The target is the archaeal protein eS6, a component of the small ribosomal subunit. Its site spans helix, strand and loop, mixing acidic and basic side chains with a few hydrophobic ones.

Target sequence: MEYKINISNSKTGKSYQQEVKDEKAERLNGARLGESFDGSILGLKGYTLEITGGSDKSGFPMKKGVRGSGRVRILLRRGTGYRPEGRVRKKKTVRGERIDGDIVQINTKVIKEGKKSIDELLGASNPEDSGEKTEEEQKE

Starting antibody Fv: VH: QVKLVESGGGVVQPGRSLRLSCEASGFSIVIYEMHWVRQAPGKGLEWVAVIDALGEDKYYADSVKGRFTISRDNSKNTVFMQMDSLRAEDTAVYYCHRFDYYEYGVTDYWGQGTLVTVSS VL: DIQMTQSPSTLSASVGDRVTITCRASQSVEEWLAWYQQKAGKAPKLLIYKAKNLDSGVPSRFSGSGSETDFTLTISSLQPDDVATYYCQQLGDYPYTFGQGTKVEIK

The predicted pose of the binder on its target:
């Protein structure tokens, strides 16, 4: 079992991607959109993260408020991240709000920072080359 | 519905040991850090210990460091605190606590507490 | 360790009075401060999180302010139901220390 975890930090404007496998990935199984979790699962000690989204191999997104974890077709309404220009609502395929084994990507955001920056924590796990970071990495 | 239920309290003599349990229901503890907080009779709240989701990092208040050990068993959805070398000042109600931040909210869960009395 | 100094230790006021409780941290905890209400024989109940945000279901007469090291809990018009002990807790760094508490009574 394997998930790609996107981590957005709005305070720094940076984003990161981590992979979790096996036991760590299984811990996230069954968690809901909007649920927070201990960042130590991703090596981010002291951080609190919130699950903001996820998608399966085919790109079908998880939707808050949809019970369960499988794909369903629902009628999208105005104000649920869908803003039609006065047109009739459409049925779209989405997934339930709970993570399961068919999910491949999970989106998260930082809610509470730890003492060390994410760069330091990930750098401590994988020593960096002496090269400079690009300006693109610093702008998110 | 979410519940935290503490157990294992009792009356013991100084120098003895007790093991507290906190069983969670209505949620899985596997992705959360979990805390112990105590309150001596007629006194204020004192934070005691935390264990992270992985069970790798544990932190203790200075007053209990070296004597208390927090642990977790995710298969039982339970947090433990082993209390060794108990002293009279450890007499308190012990609460299990989970606190989580969200962007526009928070979750705050307390157990009912279990009383530990250390006296001769 | 971050020490939390709460004042006053006890406070007696009349129904309808404005009540102010302060909490000072020995070093910055940014916004990571919570306020709790505890009635006798009960577990604490969260009132305020992130220094100034009311928890769901908390009466609007409660408010929180401050940041970094200096924080205030205010009850704009004290009610009989507000008789309790109030605690601040910093959540910026372990150990997550509490203030010593403020017992609020009605004259």

Numbering is sequential along each chain. H: and L: mark the antibody's heavy and light chains, and unprefixed residues are the target's. All structures and binding changes here come from computation, not experiment.

What is the expected binding outcome of H:Y32F + L:L91F + L:G92V + L:D93I? H:Tyr32 hydrogen-bonds to Glu35, the L:Leu91 backbone bonds to Lys112, L:Gly92 grazes that lysine, and L:Asp93 forms a salt bridge with Lys115.

Prediction: Probably diminished binding, with no reliable pose. Losing the hydroxyl and carboxylate may matter, but no substitution is isolated.

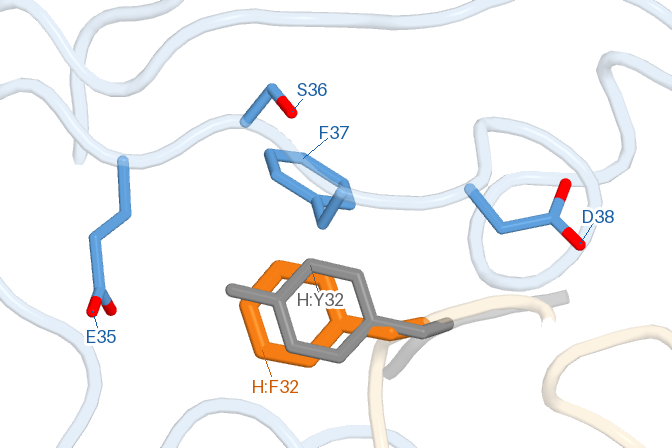
H:Y32F near Glu35 and Ser36, with the old side chain gray, the new one orange and target residues blue. Only one of the repeated predictions is pictured each time, with dashes for its possible hydrogen bonds; the text counts only contacts that most of the models share.

For H:E103I, in which direction does binding move? H:Glu103 makes a salt bridge with Lys109 and a backbone hydrogen bond to Glu50.

Prediction: Downward, and the complex becomes uncertain. Isoleucine cannot pair with Lys109, which likely explains the loss.

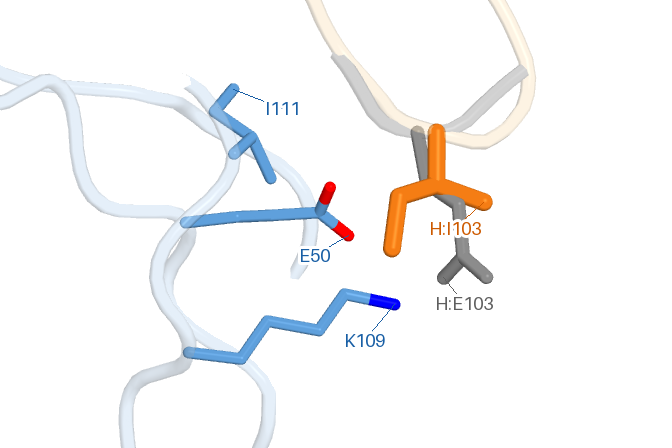
H:E103I beside Glu50, Lys109 and Ile111.

Would H:D52N + H:L54Q + H:Y101I + H:Y102N make binding worse or better? H:Asp52 touches Ser40 near Asp38, and H:Leu54 lies against Lys24, Arg27, Ser40 and Ile41. H:Tyr101 meets Lys112, while H:Tyr102 covers Gly34, Glu35, Ser36 and Glu50.

Prediction: Worse. No dependable pose emerges, perhaps because several packing surfaces change at once.

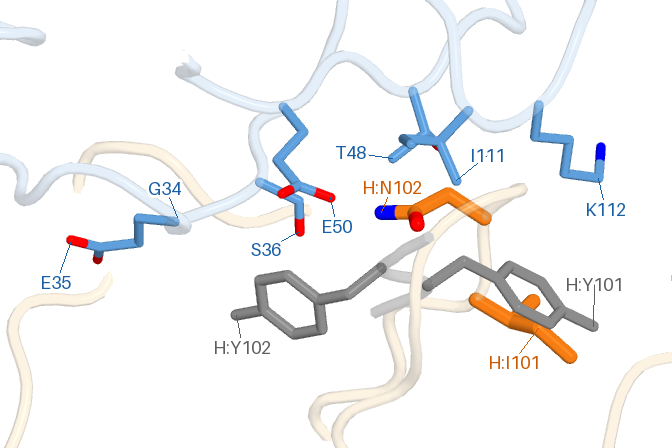
H:Y102N + H:Y101I overlaid on the earlier pose, near Glu35, Glu50 and Lys112.

What should we expect from H:L54F alone? The leucine sits among Lys24, Arg27, Ser40 and Ile41.

Prediction: Probably weaker binding, without a settled pose. Phenylalanine is also hydrophobic, so its larger, flat ring may be a poor fit.

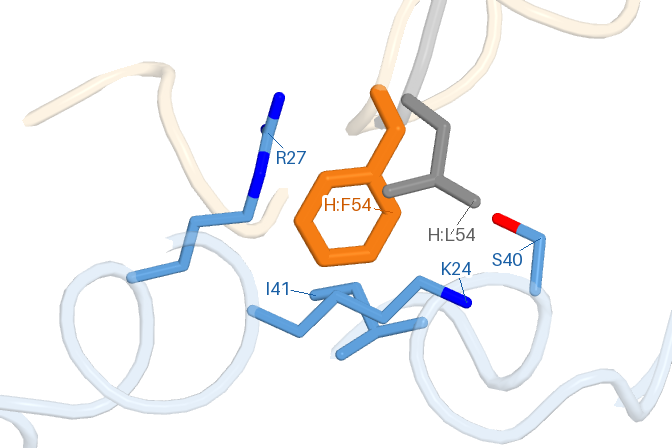
H:L54F overlaid on the earlier pose, among Lys24, Arg27, Ser40 and Ile41.

Which way does binding shift with H:L54E, which puts an acid where leucine touches Lys24, Arg27, Ser40 and Ile41?

Prediction: Downward, with no trustworthy pose. Despite the basic neighbors, this spot seems to favor leucine's nonpolar shape.

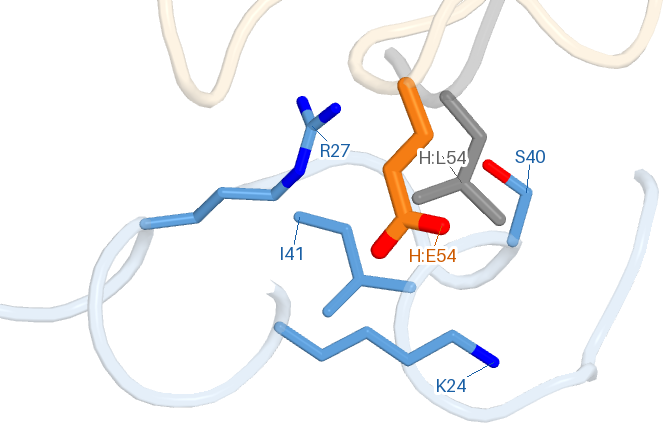
H:L54E overlaid on the earlier pose, near Lys24, Arg27 and Ile41.

Would H:Y102K help or hurt? The tyrosine rests on Gly34, Glu35, Ser36 and Glu50.

Prediction: It helps greatly, and this variant becomes the working design. The lysine only brushes Gly34, Ser36, Glu50 and Ile111, so direct contacts do not explain the gain. Positive charge may suit the nearby glutamates.

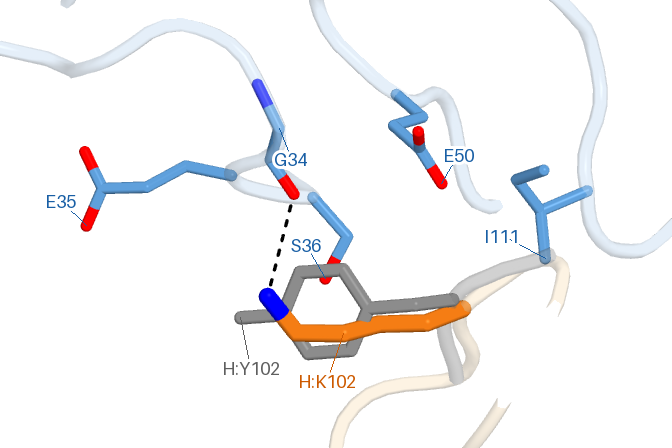
H:Y102K near Glu35, Ser36 and Glu50.

What is the likely outcome of H:D100T? The aspartate makes only glancing contact with Ser36.

Prediction: Probably much improved binding, and the substitution is kept. Threonine packs against Ser36, although H:Leu54 loses contact with Arg27. A neutral, branched side chain may settle here more easily than a carboxylate, which is costly to strip of water.

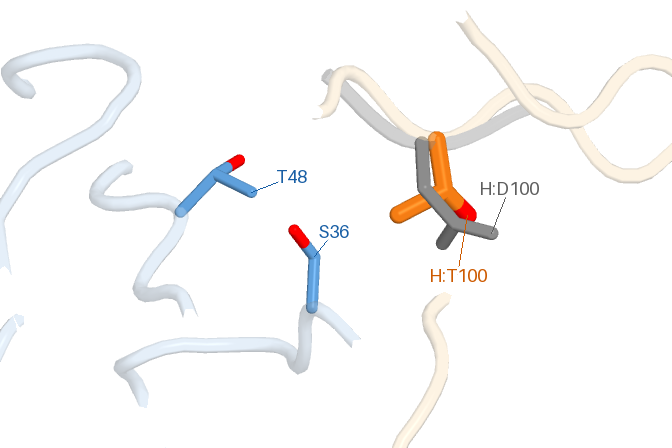
H:D100T beside Ser36 and Thr48.

In which direction does H:A53I + H:Y101F + H:K102S + L:G92T move binding? H:Ala53 touches Asp38 and Ile41, its backbone bonding to Arg27 and Asp38. H:Tyr101 meets Lys112 and bonds to Ser36 through its backbone. H:Lys102 and L:Gly92 only skim the target.

Prediction: Sharply downward, leaving the pose unresolved. Crowding at H:53 or loss of the lysine could contribute.

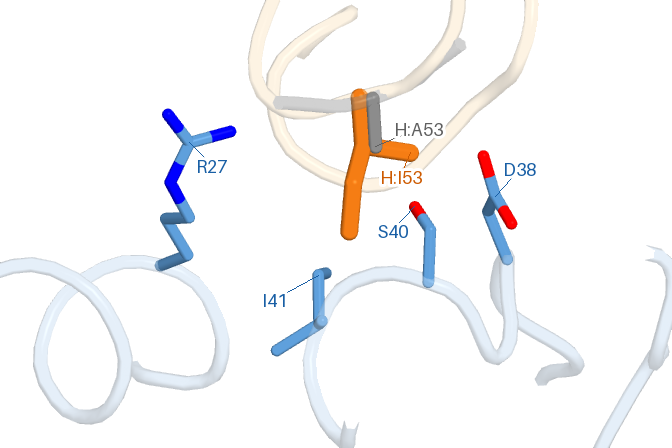
H:A53I overlaid on the earlier pose, near Arg27, Asp38 and Ile41.

Would H:I31R + H:Y59R + H:E103H + L:L91Y be worse or better? H:Ile31 packs against Arg27, Phe37 and Ile41, and H:Tyr59 hydrogen-bonds to Lys45. H:Glu103 pairs with Lys109 and bonds to Glu50, while the L:Leu91 backbone holds Lys112.

Prediction: Much worse. H:Arg31 adds a salt bridge to Glu35 and bonds to the Arg27 and Asn29 backbones, and L:Tyr91 adds packing on Lys112. However, H:Arg59 finds no steady partner, H:His103 merely rests on Glu50, and H:Thr100 leaves Ser36. The lost links to Lys45 and Lys109 may outweigh the additions.

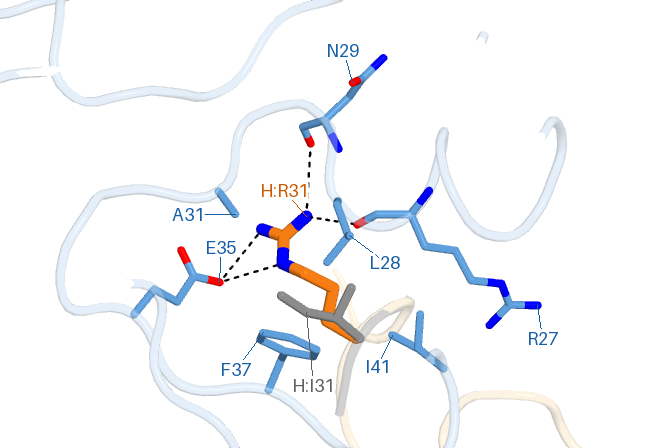
H:I31R near Arg27, Asn29, Glu35 and Phe37.

What outcome is expected for H:L54Y? The leucine now contacts Lys24, Ser40 and Ile41.

Prediction: Probably much diminished binding. Tyrosine keeps Lys24 and Ser40, adding a backbone bond to the latter, but loses Ile41. As with phenylalanine, a ring seems unable to reproduce leucine's fit.

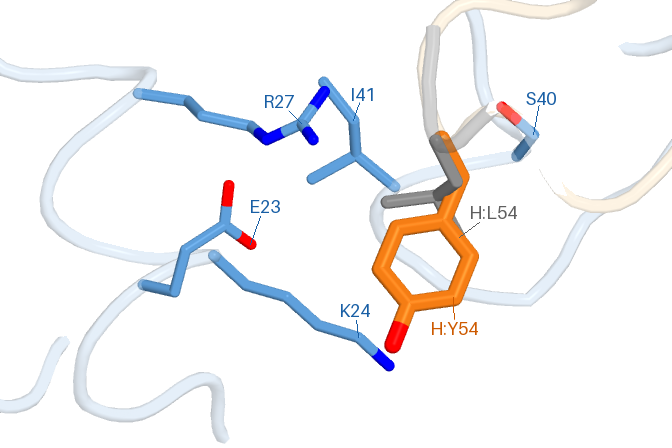
H:L54Y among Lys24, Arg27, Ser40 and Ile41.

Which way does binding go with H:E33K + H:T107D + L:E30K + L:G92N? H:Glu33 sits near the like-charged Asp38, and L:Gly92 grazes Lys112. The other two have no steady target contact.

Prediction: Upward, and all four substitutions join the working design. H:Lys33 forms a salt bridge with Asp38, the others gain no contacts, and H:Tyr32 loses a bond to the Ser36 backbone. Turning repulsion into attraction is a plausible cause, though H:E33K is never tested alone.

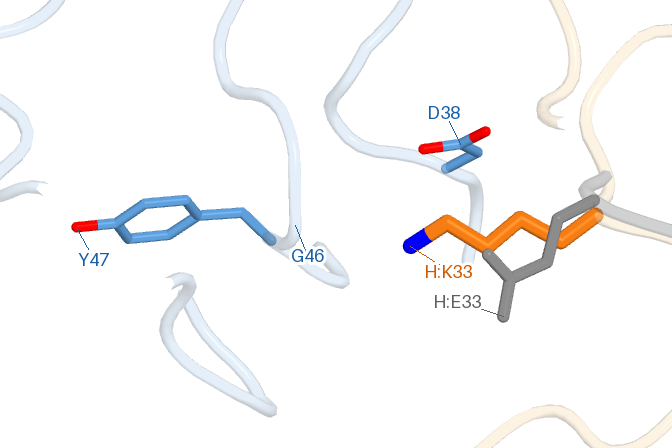
H:E33K near Asp38, Gly46 and Tyr47.

Would H:V30Q + H:K33N + H:T100H + L:W32D weaken or strengthen binding? H:Val30 packs and backbone-bonds with Arg27, H:Lys33 pairs with Asp38, H:Thr100 meets Ser36, and L:Trp32 lies against Lys112.

Prediction: Weaken it greatly, with no credible pose. A salt bridge and several packing contacts are disturbed together, so their shares cannot be separated.

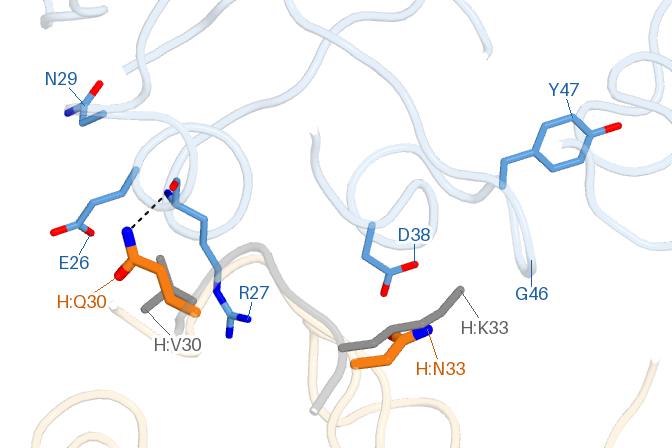
H:V30Q + H:K33N near Arg27 and Asp38.

What is the expected effect of H:T100V, where threonine packs against Ser36?

Prediction: Probably unchanged binding, so threonine stays. The similarly shaped valine makes the same contact. This suggests that the earlier gain comes from branching or removal of charge, with the hydroxyl contributing little.

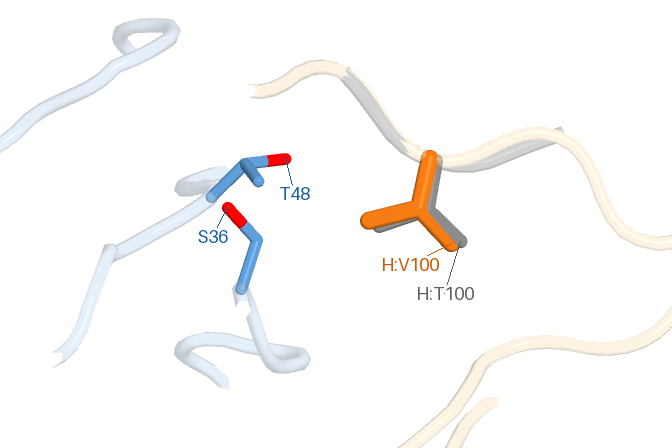
H:T100V beside Ser36 and Thr48.

For H:D52Y + H:L54Y + H:E103R + L:D93E, what is the direction of any change? H:Asp52 lies near Asp38, and H:Leu54 touches Lys24, Arg27, Ser40 and Ile41. H:Glu103 pairs with Lys109, and L:Asp93 with Lys115.

Prediction: Steeply downward, with no reliable pose. H:L54Y is already unfavorable alone, and arginine at H:103 would likely repel Lys109.

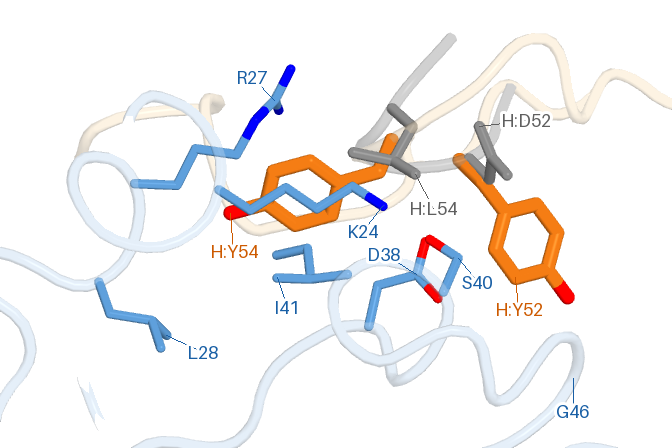
H:L54Y + H:D52Y overlaid on the earlier pose, near Lys24, Asp38 and Ile41.

Would L:W32S make binding worse or better? The tryptophan lies against Lys112.

Prediction: Worse. Serine makes no steady contact, and the L:Leu91 backbone loses its bond to Lys112, although H:Tyr32 regains its Ser36 bond. The broad ring probably holds the lysine in position.

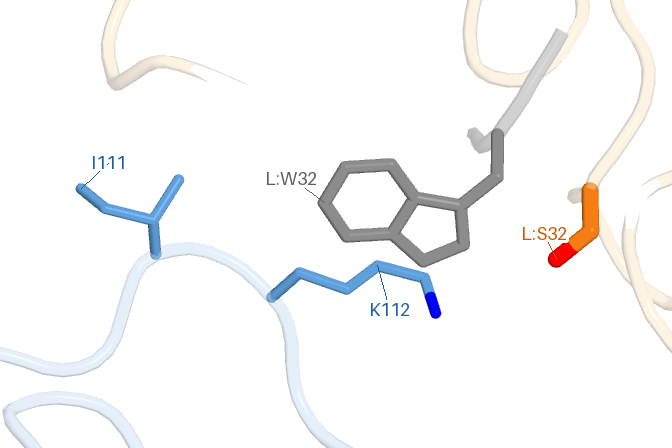
L:W32S near Ile111 and Lys112.

What is the expected binding outcome of H:D57A? The aspartate packs against Lys45 and forms a salt bridge with it.

Prediction: Probably far weaker binding, and the pose becomes uncertain. Alanine has neither the charge nor the reach, suggesting that this pair anchors the interface.

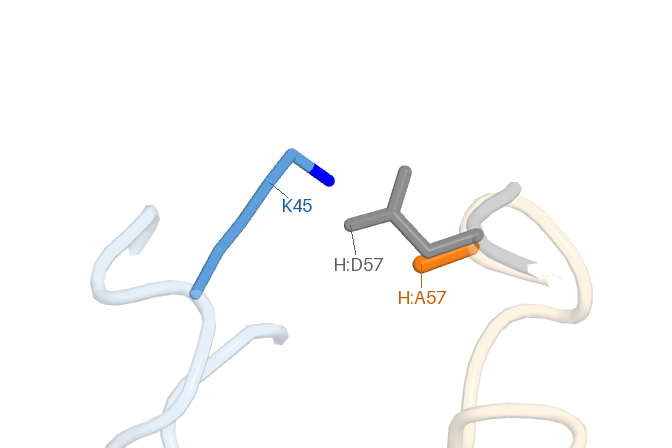
H:D57A overlaid on the earlier pose, beside Lys45.

The best design overall carries H:E33K + H:D100T + H:Y102K + H:T107D + L:E30K + L:G92N. It is predicted to bind far better than the starting antibody, with a confidently modelled interface.

Final sequence: VH: QVKLVESGGGVVQPGRSLRLSCEASGFSIVIYKMHWVRQAPGKGLEWVAVIDALGEDKYYADSVKGRFTISRDNSKNTVFMQMDSLRAEDTAVYYCHRFTYKEYGVDDYWGQGTLVTVSS VL: DIQMTQSPSTLSASVGDRVTITCRASQSVKEWLAWYQQKAGKAPKLLIYKAKNLDSGVPSRFSGSGSETDFTLTISSLQPDDVATYYCQQLNDYPYTFGQGTKVEIK

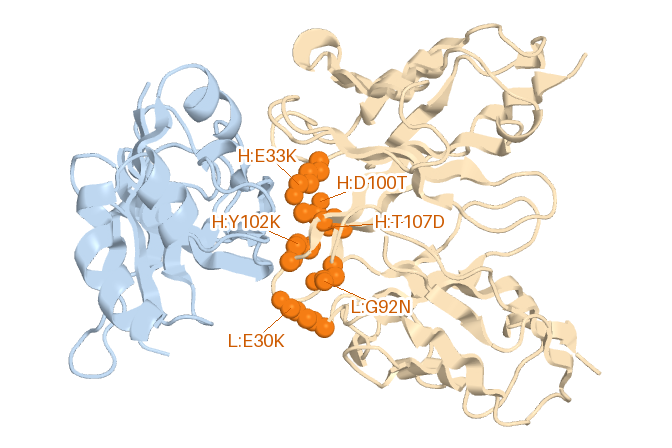
The final complex, with the target pale blue, the binder pale orange and side chains that differ from the start as orange spheres.

The predictions favor a binder that matches this site's charges locally. Acids at H:57 and H:103 pair with Lys45 and Lys109. L:Asp93 with Lys115 and H:Lys33 with Asp38 fit the same pattern, although neither is tested alone. Lysine is strongly preferred to tyrosine at H:102, despite its slight contact.

For packing, they favor leucine at H:54 against Ile41, tryptophan at L:32 against Lys112, and threonine or valine at H:100 against Ser36. H:Val30, H:Ile31 and H:Ala53 cover the region around Arg27, Asp38 and Ile41, and H:Tyr32 bonds to Glu35, though their individual importance is unresolved.

The changes to avoid, by these predictions, are rings or an acid at H:54, aspartate at H:100, a small side chain at L:32, and loss of the acids facing Lys45 and Lys109.